Design review of a minibinder against RecX

The target was regulatory protein RecX from Stella, possibly a single domain of it: MRAAPARLAGATGGTMDGSVATSSDTGKKRFADLVRLHAQKAKFITREQEIKLLEEGLNRYDMSLADSRNIVRGVADEMAVTLERDVDSAATAILRGFATKRRNKIRKGEFEQAVAFYRLQAENSLSETEIRRRVKMIMENNDWKPKRAGLIVRSRRWYRSIKVD

The starting binder was an 82-residue minibinder: QNKRELERIMEIMSEAYKAIMRAFDRMERAVEARAAAARHHHHHHDHHHHHHLRHEIERLRERAIELYFELFAIVYNRAEAQ

All structures were predicted, and the effect of each mutation was judged from those predictions rather than measured.

Round 1 tried F72Y+N77D in helix 2 of the starting binder, which had no reliable placement on the target and so no assignable contacts. The variant scored below the start. Its placement was also uncertain, leaving the drop unexplained.

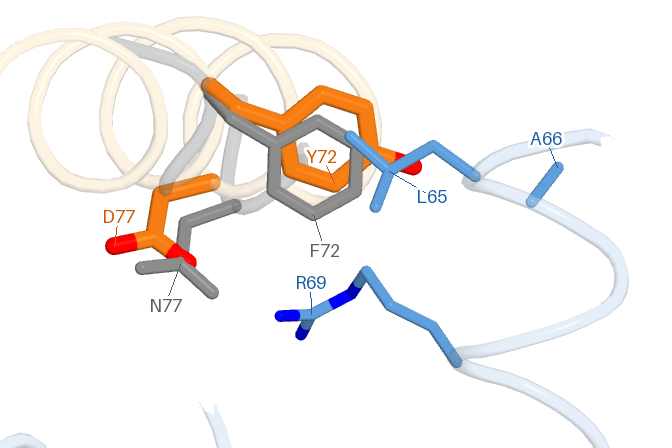
F72Y+N77D near target L65, A66 and R69, with the old binder laid onto the new pose, old side chains gray, new ones orange and target residues blue. Each close-up shows one of several predicted models, with close polar atoms joined by dashes; the text follows the consensus of the predictions, so the two can differ.

Round 2 made Y17N in helix 1, replacing an aromatic ring with a small amide. The calculation disfavored it. No dependable contacts emerged, though asparagine's poor fit to helices may have contributed.

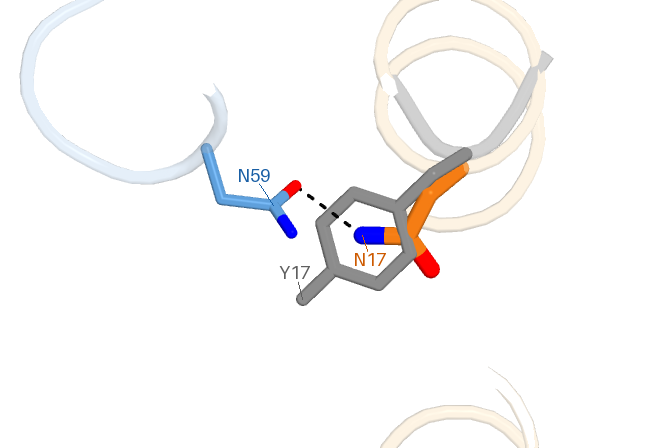
Y17N near target N59, with the old binder laid onto the new pose.

Round 3 changed both helices with K18R+R26L+Y68H. The result was inferior to the start by the score. Without a trustworthy pose, the loss could not be traced to any one mutation.

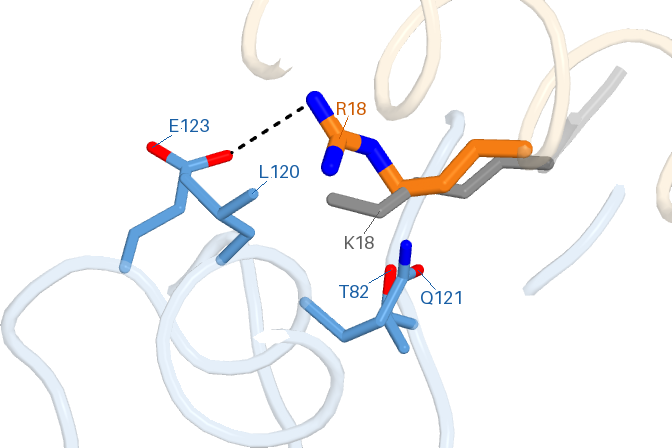
K18R with target T82, L120, Q121 and E123.

Round 4 exchanged a helix 2 ring for a flexible hydrophobic chain, F69M. It scored about level with the start, which remained the current lead. The binding mode was still unresolved.

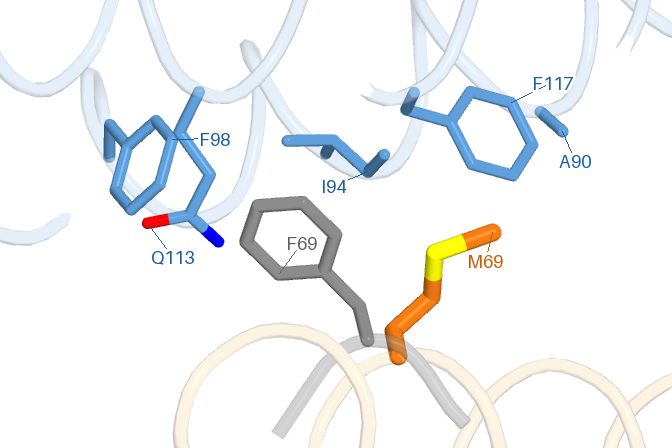
F69M with target A90, I94, F98, Q113 and F117.

Round 5 removed a hydroxyl from each helix with Y17F+Y76F; neither tyrosine had assignable contacts. The calculation favored the pair, and it became the current lead. A defined pose appeared, with binder F17 against target A90, F117 and Q121, and binder F76 against target Q113 and A116. Less polar rings plausibly suited this largely hydrophobic surface, but neither mutation was tested alone.

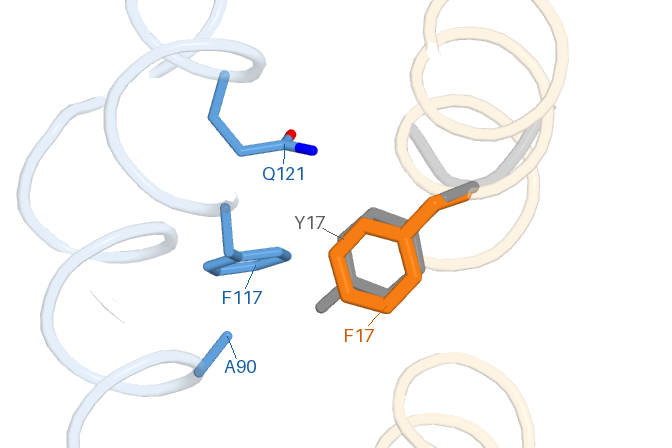
Y17F with target A90, F117 and Q121.

Round 6 tried R29M in helix 1, where the arginine formed a salt bridge with target D77 but also lay against the like-charged target R73. The score hardly moved, and the mutation was not kept. Methionine only grazed target N70 and R73. Losing an attraction and a repulsion together may have evened out.

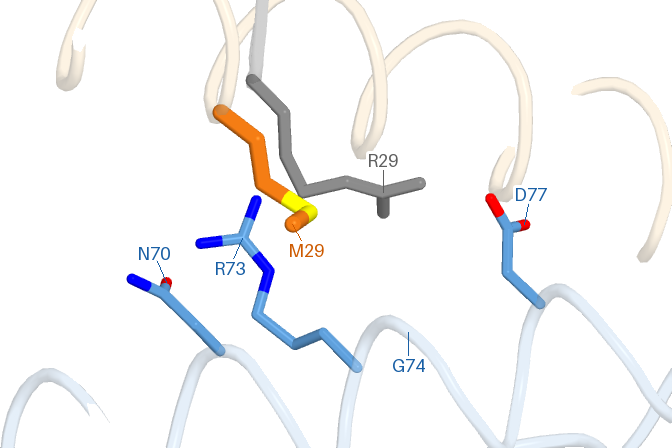
R29M with target N70, R73, G74 and D77.

Round 7 made F69L+A73G+F76H in helix 2. Binder F69 had rested on target I94, F98 and Q113, binder A73 had brushed target Q113, and binder F76 had covered target Q113 and A116. The variant scored far below the current lead and lost its defined pose. Reduced hydrophobic contact and a helix-loosening glycine were both plausible causes.

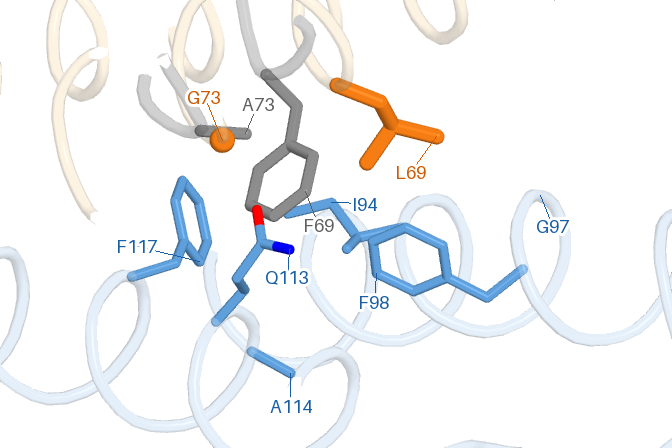
F69L+A73G with target I94, F98, Q113 and F117.

Round 8 tested D25H in helix 1, replacing an aspartate that formed a salt bridge with target R73. This was expected to be a much stronger binder and became the current lead. The histidine lay against target R73 and D77 and hydrogen-bonded to target D77 and D86, while binder R61 gained a hydrogen bond to target S89. With two target acids nearby, a hydrogen-bond donor probably fitted better than another negative charge, even at the cost of a salt bridge.

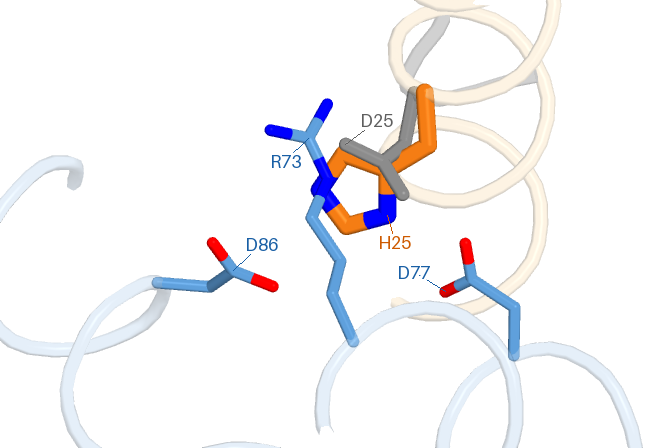
D25H with target R73, D77 and D86.

Round 9 used A73Y to enlarge a helix 2 residue that just reached target Q113. The calculation strongly disfavored it. The tyrosine settled against target Q113, but binder F72 lost contact with target L120, and binder R61 lost its bond to target S89. The added bulk may have kept the helix from seating closely.

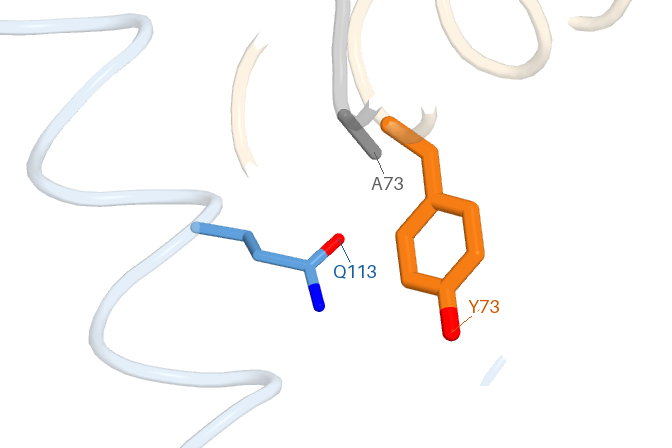
A73Y with target Q113.

Round 10 combined M21I+E28F+F72Y. Binder M21 had lightly touched target D86, binder E28 had formed a salt bridge with target R73, and binder F72 had nestled among target A116, F117 and L120. The variant was far inferior by the score and could not be placed reliably. A hydroxyl in a hydrophobic site or the lost charge pair could have been responsible, but the effects were not separated.

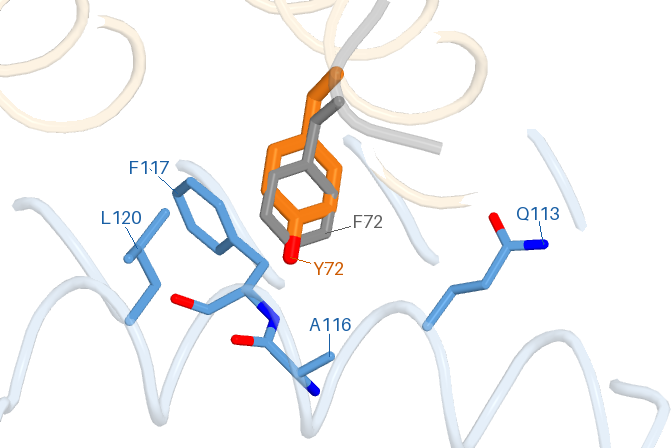
F72Y with target Q113, A116, F117 and L120.

Round 11 made A23G at a helix 1 position with no consistent target contact. It scored about the same as the current lead and was not carried forward. Glycine made no lasting contact either, as expected for a position outside the interface.

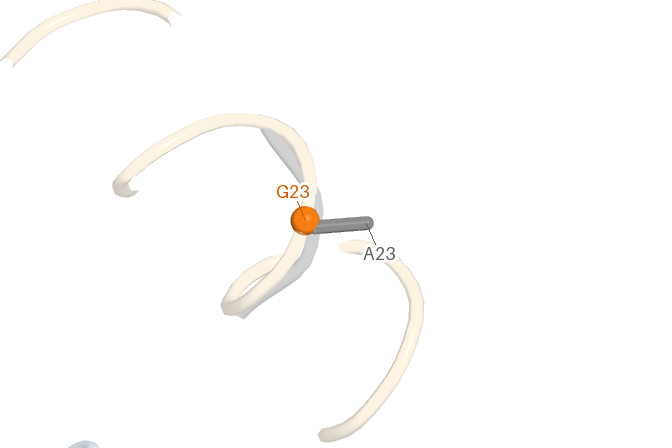
A23G, with no target residue close enough to draw.

Round 12 tried Y68T in helix 2, removing a ring that leaned on target F117. The calculation had no clear preference, so the current lead stood. Threonine had no steady partner, and the pose shifted: binder M10 reached target A116 and F117, and binder M13 reached target I94, while binder H25 and R29 lost some polar interactions. The new packing may have offset the losses.

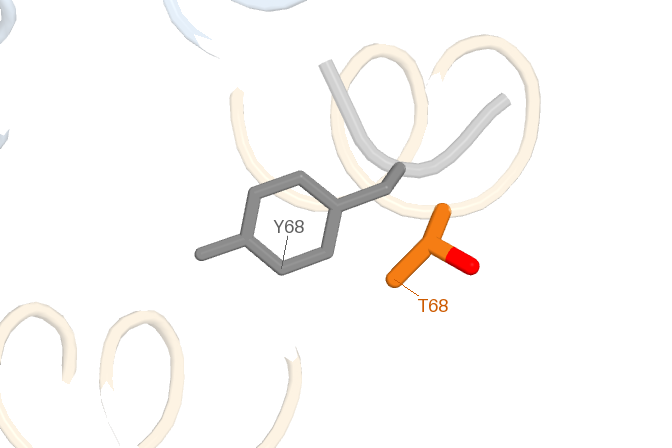
Y68T, with the old binder laid onto the new pose and no target residue near enough to draw.

Round 13 tested F72T, at the helix 2 ring that contacted target A116, F117 and L120. The variant was expected to be a much weaker binder, and its pose became uncertain. As a lone mutation, it showed that the prediction depended on this position, probably because a small polar side chain could not cover the hydrophobic patch.

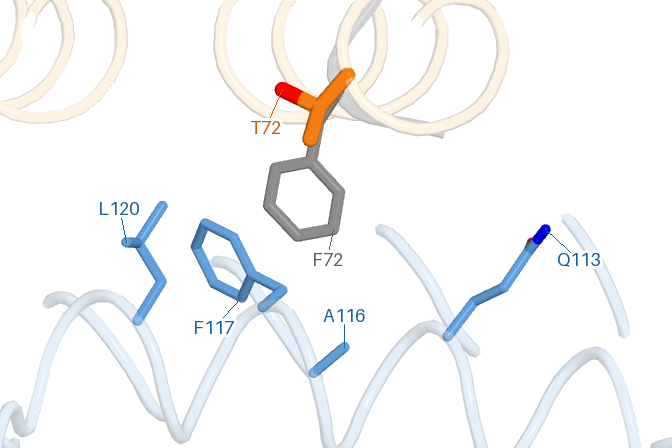
F72T laid onto the earlier design's pose, with target Q113, A116, F117 and L120.

Round 14 made M10H+H25Y+Y68F. Binder M10 had touched target L120, binder H25 had engaged target R73, D77 and D86, and binder Y68 had met target F117. The combination scored far below the current lead, with no dependable pose. Tyrosine may have been too large for the polar site around binder position 25, though the other mutations could also have mattered.

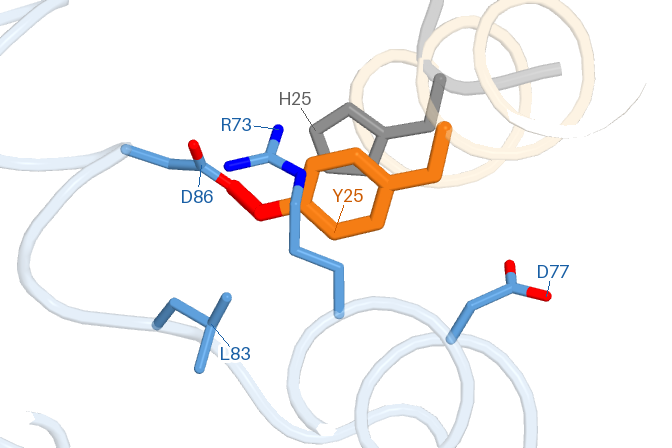
H25Y with target R73, D77, L83 and D86.

Round 15 tried M10Y+S14D+F72L, at binder residues that all contacted target L120, with F72 also reaching target A116 and F117. It was heavily disfavored by the calculation, and no clear placement remained. Losing the ring at binder position 72 and putting a charge beside the target leucine were likely liabilities.

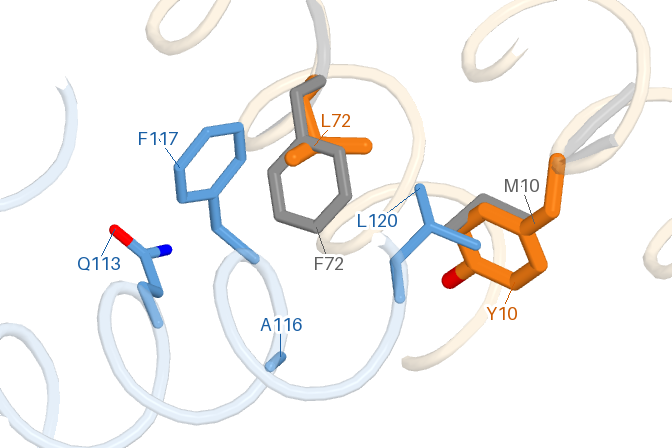
F72L+M10Y laid onto the earlier design's pose, with target Q113, A116, F117 and L120.

Round 16 introduced F24I+E28R+F69E. Binder F24 had no regular partner, binder E28 paired with target R73, and binder F69 sat on target I94, F98 and Q113. The variant was far inferior by the score, and its contacts could not be assigned. Reversing a paired charge and placing an acid on hydrophobic residues were both credible explanations.

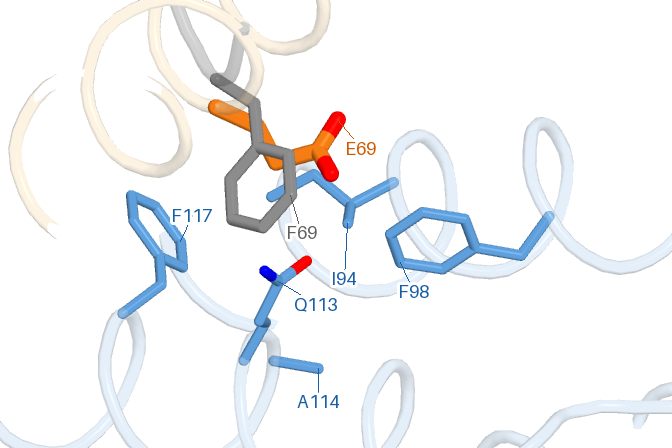
F69E laid onto the earlier design's pose, with target I94, F98, Q113 and F117.

Round 17 made F69L+F72G+N77S in helix 2. The two rings had together covered target I94, F98, Q113, A116, F117 and L120, while binder N77 skimmed target Q113. The design was expected to be a far weaker binder and had no settled pose. Given the F72T result, removing the side chain at binder position 72 may have been enough.

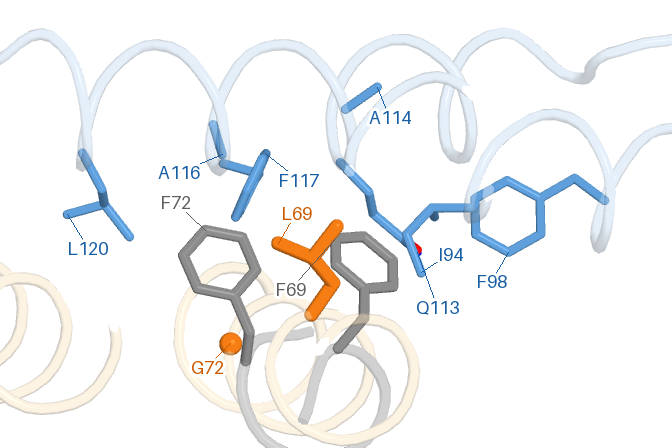
F69L+F72G with target I94, F98, Q113, A116, F117 and L120.

Round 18 combined F17Y+H25N+I65Q. Binder F17 had contacted target V87, A90, F117 and Q121, binder H25 had hydrogen-bonded to target D77 and D86, and binder I65 in helix 2 had rested on target A90 and I94. The variant scored far above the current lead and replaced it. The restored Y17 lay against target F117 and Q121, binder N25 kept a hydrogen bond to target D77, and binder Q65 only grazed target A90. Binder S14 traded its contact with target L120 for a hydrogen bond to target Q121, and binder R22 reached target A80. Helix 1 may have seated better, but binder M10 left target L120 and binder E15 approached the like-charged target E123. The contacts did not fully explain so large a gain, and no single mutation could be credited.

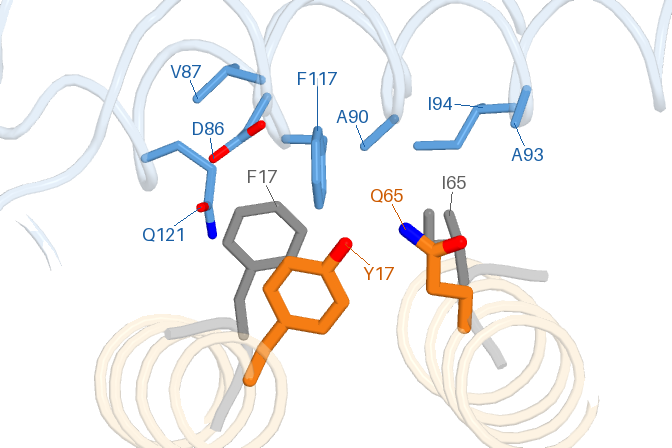
F17Y+I65Q with target V87, A90, I94, F117 and Q121.

The round 18 design was the best overall, far superior to the start by the score and with a confidently predicted interface. Its net changes were D25N+I65Q+Y76F, giving this sequence: QNKRELERIMEIMSEAYKAIMRAFNRMERAVEARAAAARHHHHHHDHHHHHHLRHEIERLRERAQELYFELFAIVFNRAEAQ

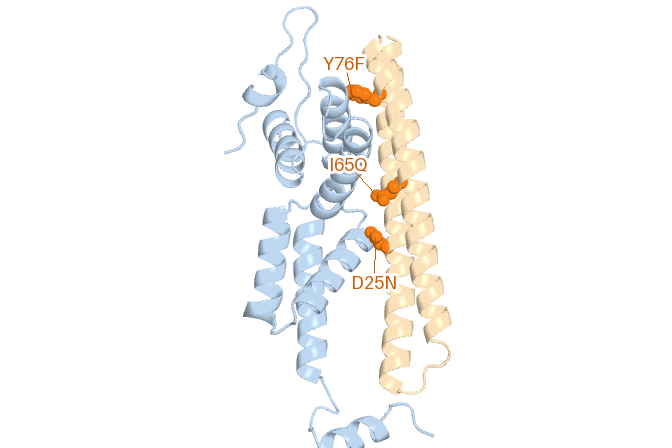
The final complex, with the target pale blue, the binder pale orange and side chains that differ from the start as orange spheres.

The predictions favored aromatic side chains over the target's hydrophobic helical surface. Binder F72, on target Q113, A116, F117 and L120, had the clearest support, since every variant that replaced it scored lower. Binder F69 covered target A90, I94 and F117, and binder F76 covered target E112, Q113 and A116, although the case for each came from combined mutations. Leading designs carried either tyrosine or phenylalanine at binder position 17, whereas the ring at 68 was dispensable.

Beside target D77, the predictions favored a modestly sized hydrogen-bond donor at binder position 25, histidine or asparagine. Salt bridges from binder K18 to target E123 and from binder R29 to target D77 added to the modelled interface, though R29 had been replaceable in an earlier lead. The calculations argued against an acid at binder position 25, a small polar residue at 72 and a bulky one at 73, and, less certainly, against charges facing the hydrophobic patch from positions 14 and 69.